Substitutions in a nanobody against a YD repeat-containing protein

The target, a YD repeat-containing protein from Pseudomonadota, possibly a single domain of it: MAEEPSGTCRYFVTYSGVKLPLRLLNELDASQLENRNTYFRGYFDDQDHLVKLQKIVYSEIEMEHRYTYQSDGRLKHAEIIDAEGEVTAMAFD

The starting nanobody: QVQLVESGGGLVQAGGSLRLSCAASGFNFKIALAHWYRQAPGKEREWVAAINTLIDDIHYADSVKGRFTISRDNAKNTVYLQMNSLKPEDTAVYYCNVYALVSSSYTGSYWGQGTQVTVSS

The site comprised a target loop running from V13 through Y15 to K19, a second loop bearing R36 and N37, and strands presenting T38, F40, K55 and M63. The nanobody met it with all three complementarity-determining regions (CDRs) and part of its framework. Numbering is sequential along each chain and follows no antibody scheme.

All structures and binding effects were computed, not measured, and may be mistaken. Each candidate carried substitutions in the nanobody and was compared with the incumbent, the best design up to that point.

Candidate 1, L33->F/H59->R/L101->F, reduced predicted binding. In CDR2, H59 had hydrogen-bonded to target T14 and packed against target Y15, F40 and K55, so arginine may have brought an unwelcome positive charge beside that lysine. The phenylalanines enlarged CDR1 L33, which lay against target Y15 and S16, and CDR3 L101, which grazed target V18. The candidate could not be placed reliably, leaving its new contacts unknown.

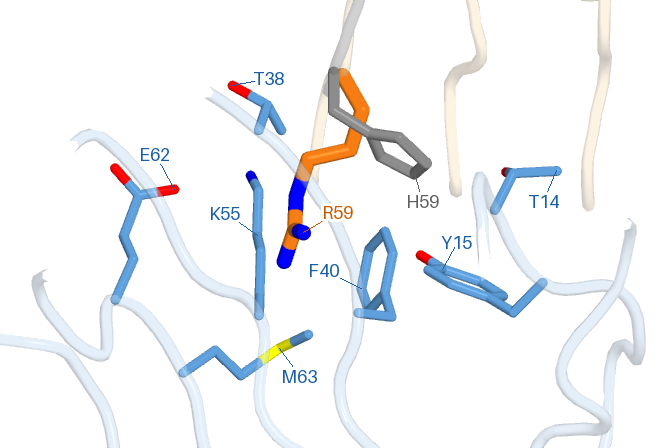
H59->R laid onto the incumbent's pose near target T14, Y15, F40 and K55, with the old side chain gray, the new one orange and target residues blue. Here and below, any dashes link polar atoms that lie close in one sampled model; a bond that most other predictions lack is treated as absent in the text.

Candidate 2, D57->S/Y106->I, greatly reduced predicted binding. D57 in CDR2 had formed a salt bridge with target K55 and a hydrogen bond to target Y15, although it also lay near the like-charged target E62. Serine could not supply the salt bridge, and isoleucine removed the CDR3 ring resting on target V18 and K19. No dependable pose emerged.

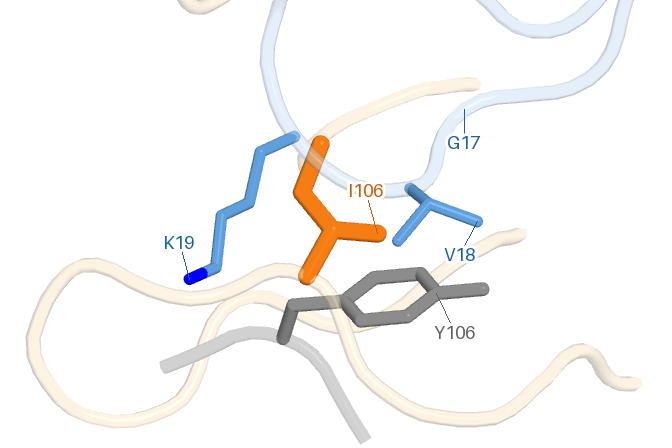
Y106->I with target G17, V18 and K19.

With H59->F/Y106->F in candidate 3, predicted binding was sharply reduced. Both positions stayed aromatic but lost their polar groups, and the binding mode became uncertain. Phenylalanine could not reproduce the hydrogen bond from H59 to target T14, suggesting that a ring alone was insufficient, though the missing Y106 hydroxyl may also have mattered.

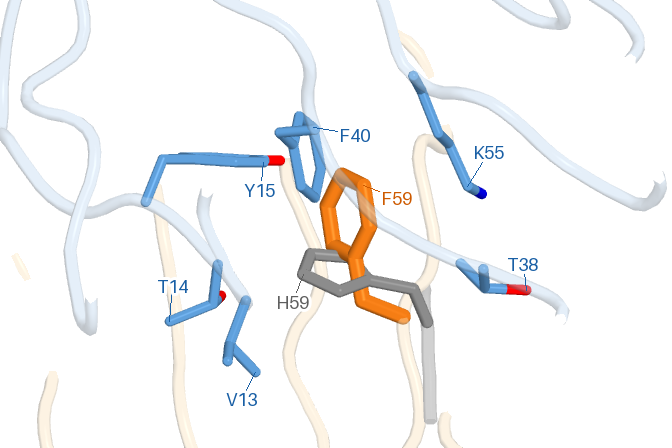
H59->F among target T14, Y15, F40 and K55.

Candidate 4 carried H35->Q/D57->E/Y99->S and showed much reduced predicted binding. H35 in CDR1 had hydrogen-bonded to the backbone of target Y15, and Y99 in CDR3 had packed on target S16. Glutamate preserved the charge at position 57, but its extra carbon may have displaced the carboxylate from its partners. Without a trustworthy pose, this remained conjecture.

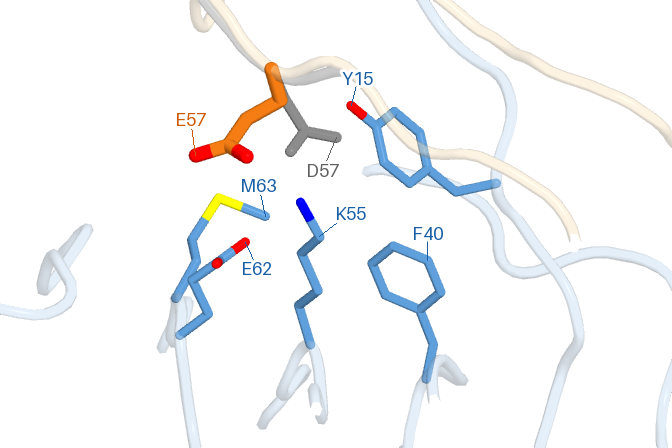
D57->E on the incumbent's pose, with target Y15, K55 and E62.

In candidate 5, N52->Y/D57->N/Y99->K reduced predicted binding by a wide margin. N52 in CDR2 had packed against and hydrogen-bonded to target Y15, where a tyrosine ring might not fit. Asparagine kept the shape of D57 without the charge that paired with target K55, and lysine replaced the ring on target S16. The complex was poorly defined.

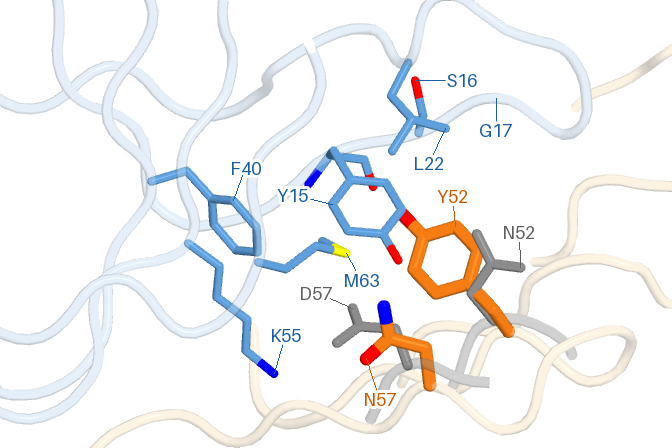
D57->N and N52->Y on the incumbent's pose, near target Y15, G17 and K55.

For candidate 6, N52->T/L54->N/Y99->L, predicted binding was strongly reduced. Threonine shortened the polar side chain serving target Y15, and leucine offered target S16 less surface than tyrosine had. Asparagine put an amide where CDR2 L54 had covered target V18, probably a poor match for a hydrophobic partner. The new contacts could not be established.

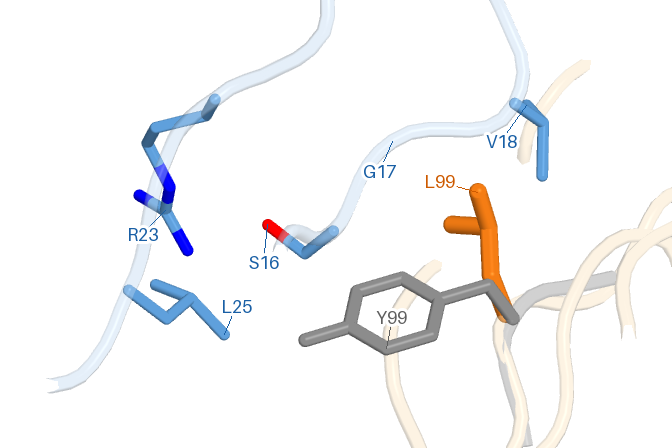
Y99->L on the incumbent's pose, beside target S16, G17 and V18.

Candidate 7, L33->V/D57->Q/Y99->G, likewise left predicted binding far reduced, with no convincing placement. Valine trimmed the side chain facing target Y15 and S16, while glycine removed the other one packing on S16. Glutamine could still form hydrogen bonds but could not make the salt bridge to target K55, a plausible contributor to the loss.

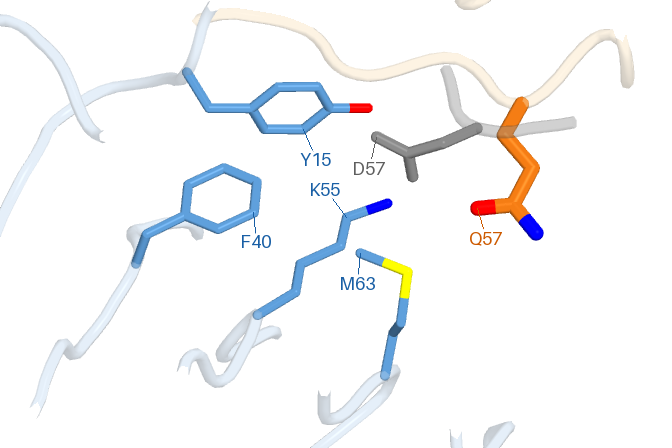
D57->Q on the incumbent's pose, with target Y15, F40 and K55.

The substitutions N52->L/I55->L/Y106->S in candidate 8 markedly reduced predicted binding. Leucine at position 52 had no polar group for target Y15, and serine gave up the ring on target V18 and K19. CDR2 I55 had packed on target M63, and moving its branch point may have spoiled that fit despite retaining hydrophobicity. No pose was firm enough to tell.

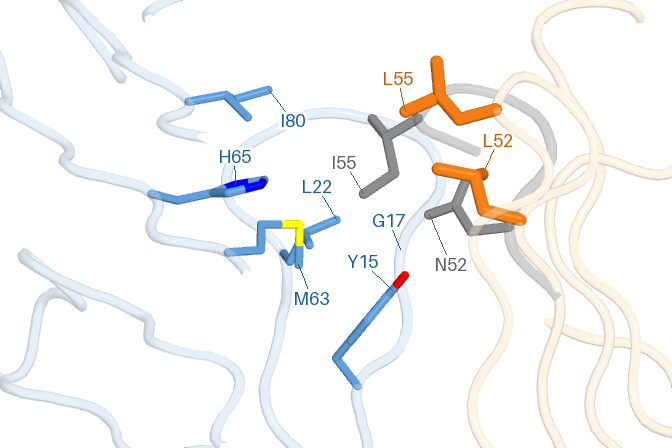
I55->L and N52->L on the incumbent's pose, near target Y15, L22 and M63.

Candidate 9 combined L33->H/D57->V/Y99->H, and predicted binding was heavily reduced. Polar rings replaced both side chains that had packed on target S16. Valine offered neither a charge to target K55 nor a hydrogen bond to target Y15, which may explain why the nanobody found no well-supported position.

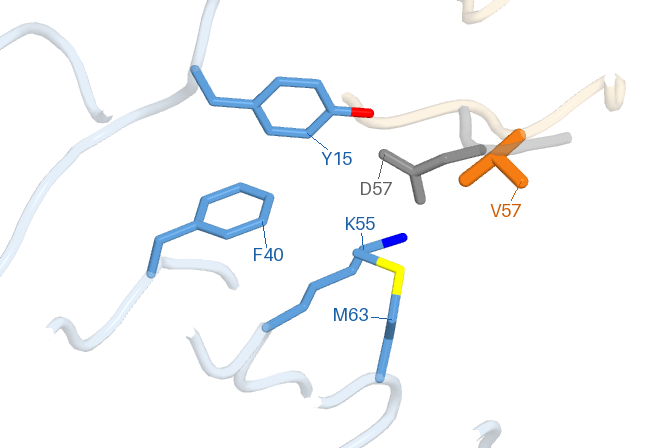
D57->V on the incumbent's pose, with target Y15, F40 and K55.

With D57->N/I58->V/Y106->N, candidate 10 showed a large reduction in predicted binding and an unresolved interface. CDR2 I58 had hydrogen-bonded to target K55 through its backbone, which valine could in principle also do. The neutralized D57 seemed a likelier cause, although the ring on target V18 and K19 was removed too.

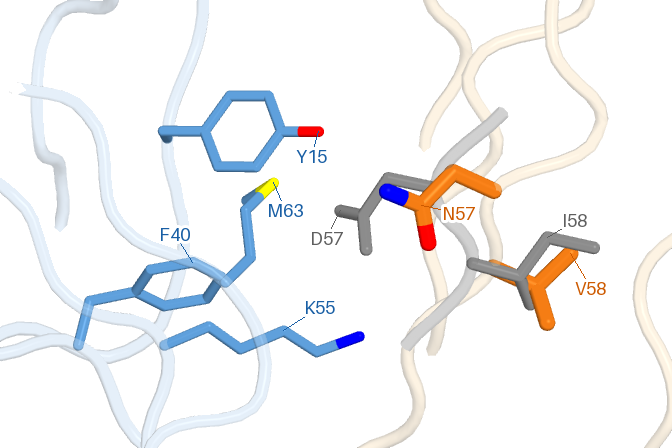
D57->N and I58->V on the incumbent's pose, near target Y15 and K55.

Candidate 11, D57->W/I58->W/H59->F, severely reduced predicted binding. Three consecutive large aromatics replaced the CDR2 segment that had engaged target T14, Y15, F40 and K55. They could preserve neither the salt bridge nor the bond to target T14, and may have crowded the site. The modelled arrangement was unreliable.

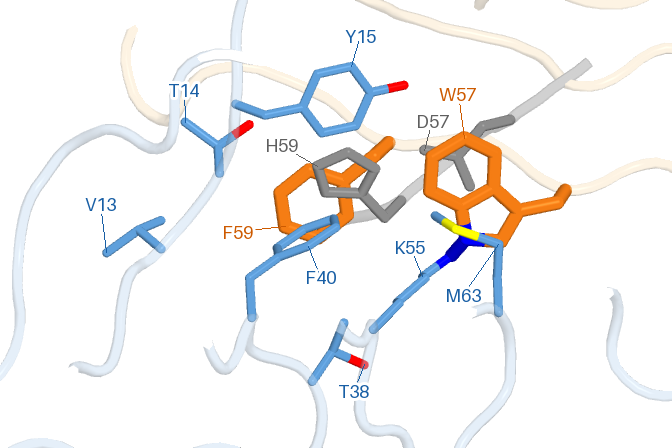
D57->W and H59->F among target T14, Y15, F40 and K55.

Under L54->N/I55->T in candidate 12, predicted binding was greatly reduced. Both substitutions made hydrophobic CDR2 residues polar, at positions that had faced target V18 and M63. Although no clear pose resulted, the outcome suggested that at least one of these contacts needed a nonpolar side chain.

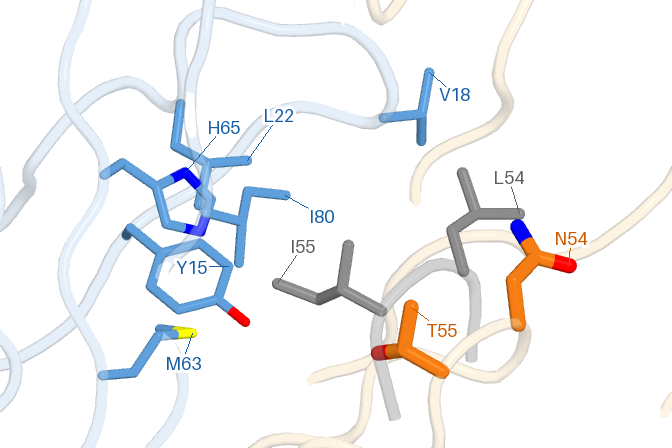
I55->T and L54->N on the incumbent's pose, near target V18, L22 and M63.

Candidate 13 bore L33->F/N52->L/I55->G, which reduced predicted binding steeply. Phenylalanine added bulk against target Y15 and S16, leucine removed the amide that bonded to target Y15, and glycine left no side chain for target M63. Any of these could have accounted for the indeterminate pose.

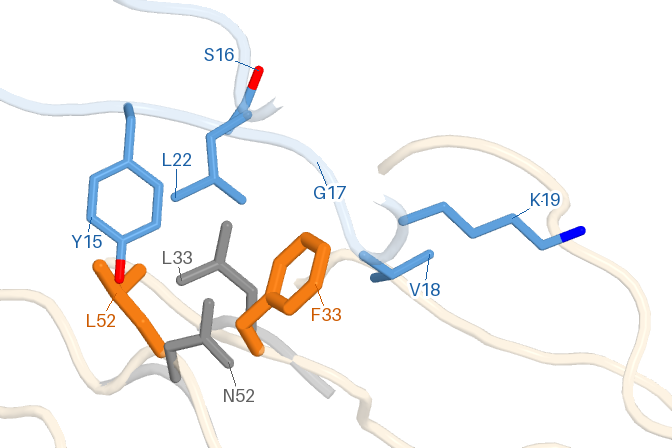
L33->F and N52->L on the incumbent's pose, along target Y15 to K19.

Candidate 14, L33->S/L101->I/Y106->Q, improved predicted binding. S33 only brushed target G17, and neither I101 nor Q106 held a steady target contact, so the gain apparently arose elsewhere. N52 exchanged its hydrogen bond to target Y15 for one to the backbone of target G17, while H35 gained packing on target T14 and L54 on target K19. A smaller residue 33 may have let the target loop settle differently, but no substitution was isolated. The candidate became the incumbent, carrying all three forward.

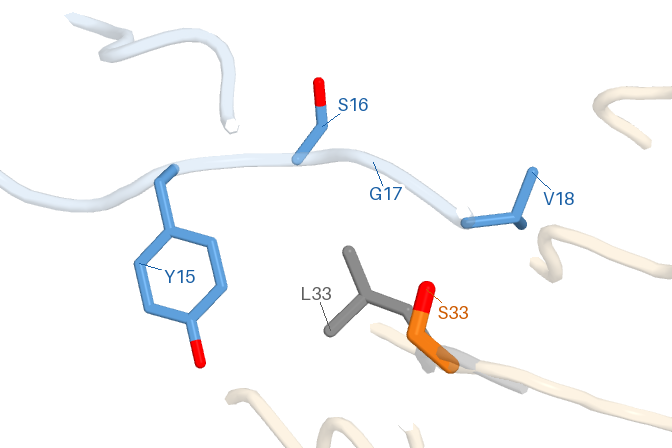
L33->S beside target Y15, S16, G17 and V18.

In candidate 15, L54->Y/I55->L/I58->T sharply reduced predicted binding. In the new incumbent, L54 packed on target K19 and L20, and I55 on target Y15, M63 and H65. A larger ring and a differently branched chain may have disturbed this packing, whereas threonine retained the backbone that bonded to target K55. The candidate's own contacts were uncertain.

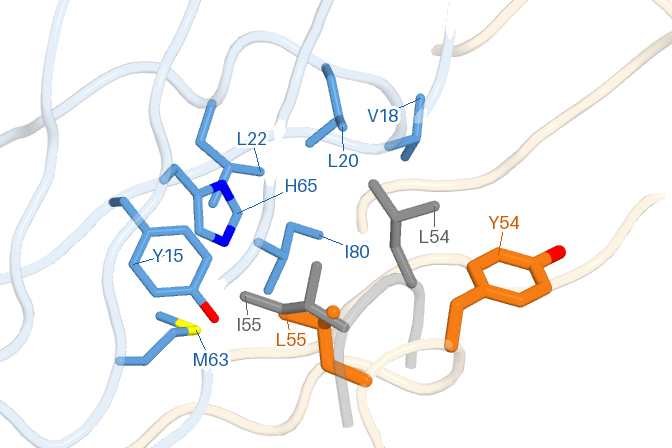
L54->Y and I55->L on the incumbent's pose, near target L20, M63 and H65.

Candidate 16, D57->S/I58->S, also showed much reduced predicted binding and lacked a credible pose. Removing the aspartate would have ended any repulsion from target E62, but also the salt bridge to target K55, which appeared to matter more. Serine at position 58 may additionally have loosened the backbone that bonded to the same lysine.

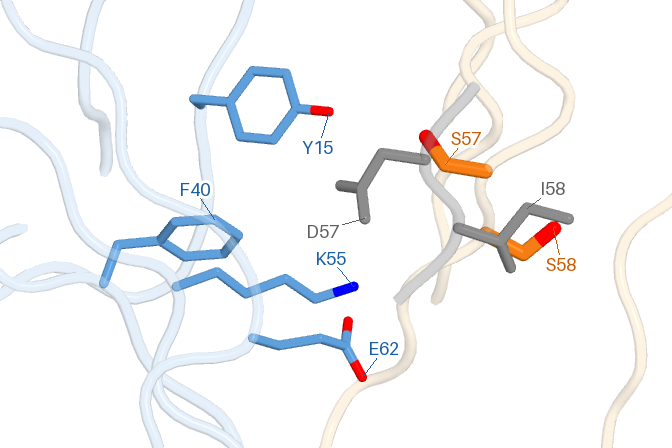
D57->S and I58->S on the incumbent's pose, with target Y15, K55 and E62.

With S33->G/Q106->Y in candidate 17, predicted binding was improved. The restored tyrosine packed on target V18 and K19, where glutamine had made no lasting contact, and G33 lightly touched target V18. N52 moved its backbone hydrogen bond from target G17 to V18, and both N52 and L54 now packed on that valine. The contacts of H35 with target T14 and L54 with target K19 were lost. Closer enclosure of target V18 plausibly explained the gain, though the substitutions' shares were unknown. This became the incumbent, retaining I101.

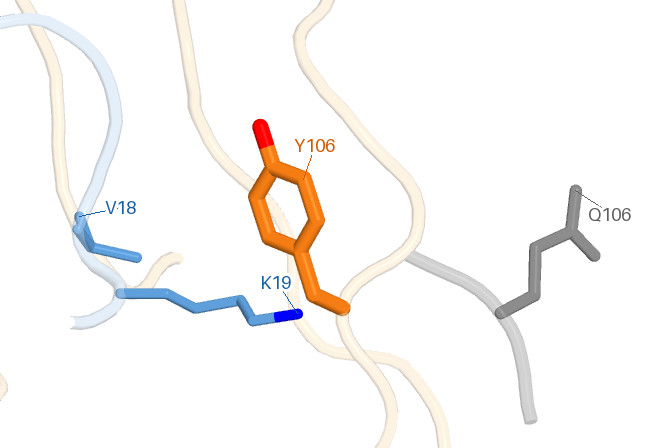
Q106->Y with target V18 and K19, the old nanobody laid onto the new pose.

Candidate 18, I55->W/D57->Y, strongly reduced predicted binding. By then I55 lay against a hydrophobic patch of target L22, M63 and I80, for which tryptophan was probably too large. Tyrosine removed the charge paired with target K55, and no secure placement was found.

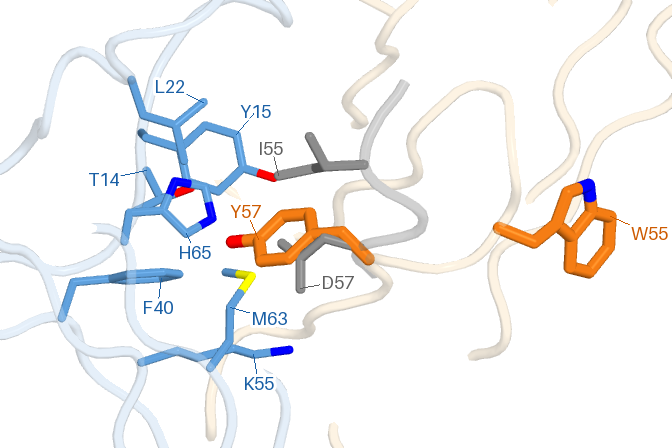
D57->Y and I55->W on the incumbent's pose, near target Y15, L22, K55 and M63.

Candidate 17 was the best design overall. It differed from the start only by L33->G/L101->I, yet its predicted binding was greatly improved, with moderate confidence in the modelled interface.

Its sequence: QVQLVESGGGLVQAGGSLRLSCAASGFNFKIAGAHWYRQAPGKEREWVAAINTLIDDIHYADSVKGRFTISRDNAKNTVYLQMNSLKPEDTAVYYCNVYAIVSSSYTGSYWGQGTQVTVSS

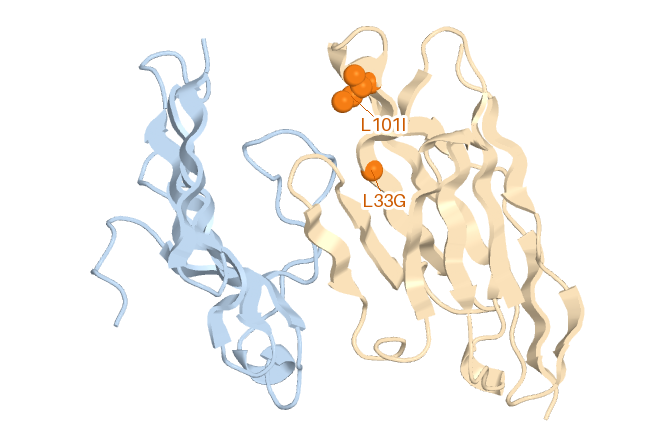
The whole final complex, with the target pale blue, the nanobody pale orange and side chains differing from the start as orange spheres.

The predictions favored an intact CDR2: D57 to pair with target K55 and bond to target Y15, H59 to bond to target T14, a small polar N52 for the target loop backbone, and aliphatic L54 and I55 for target V18 and the L22, M63 and I80 patch. I58 added a backbone hydrogen bond. Around these, nanobody H35 bonded to the target Y15 backbone, W47 covered target V13 and T14, and D62 and K65 bonded to target T38, though these last three framework residues were never varied.

The predictions also favored glycine or serine at nanobody position 33 and tyrosines at 99 and 106 against the target loop, although Y106 was dispensable in one improved candidate. They disfavored replacing D57, even with glutamate or asparagine, adding bulk to CDR2, or making its hydrophobic residues polar. Because substitutions always came in groups, these preferences remained inferences about individual positions.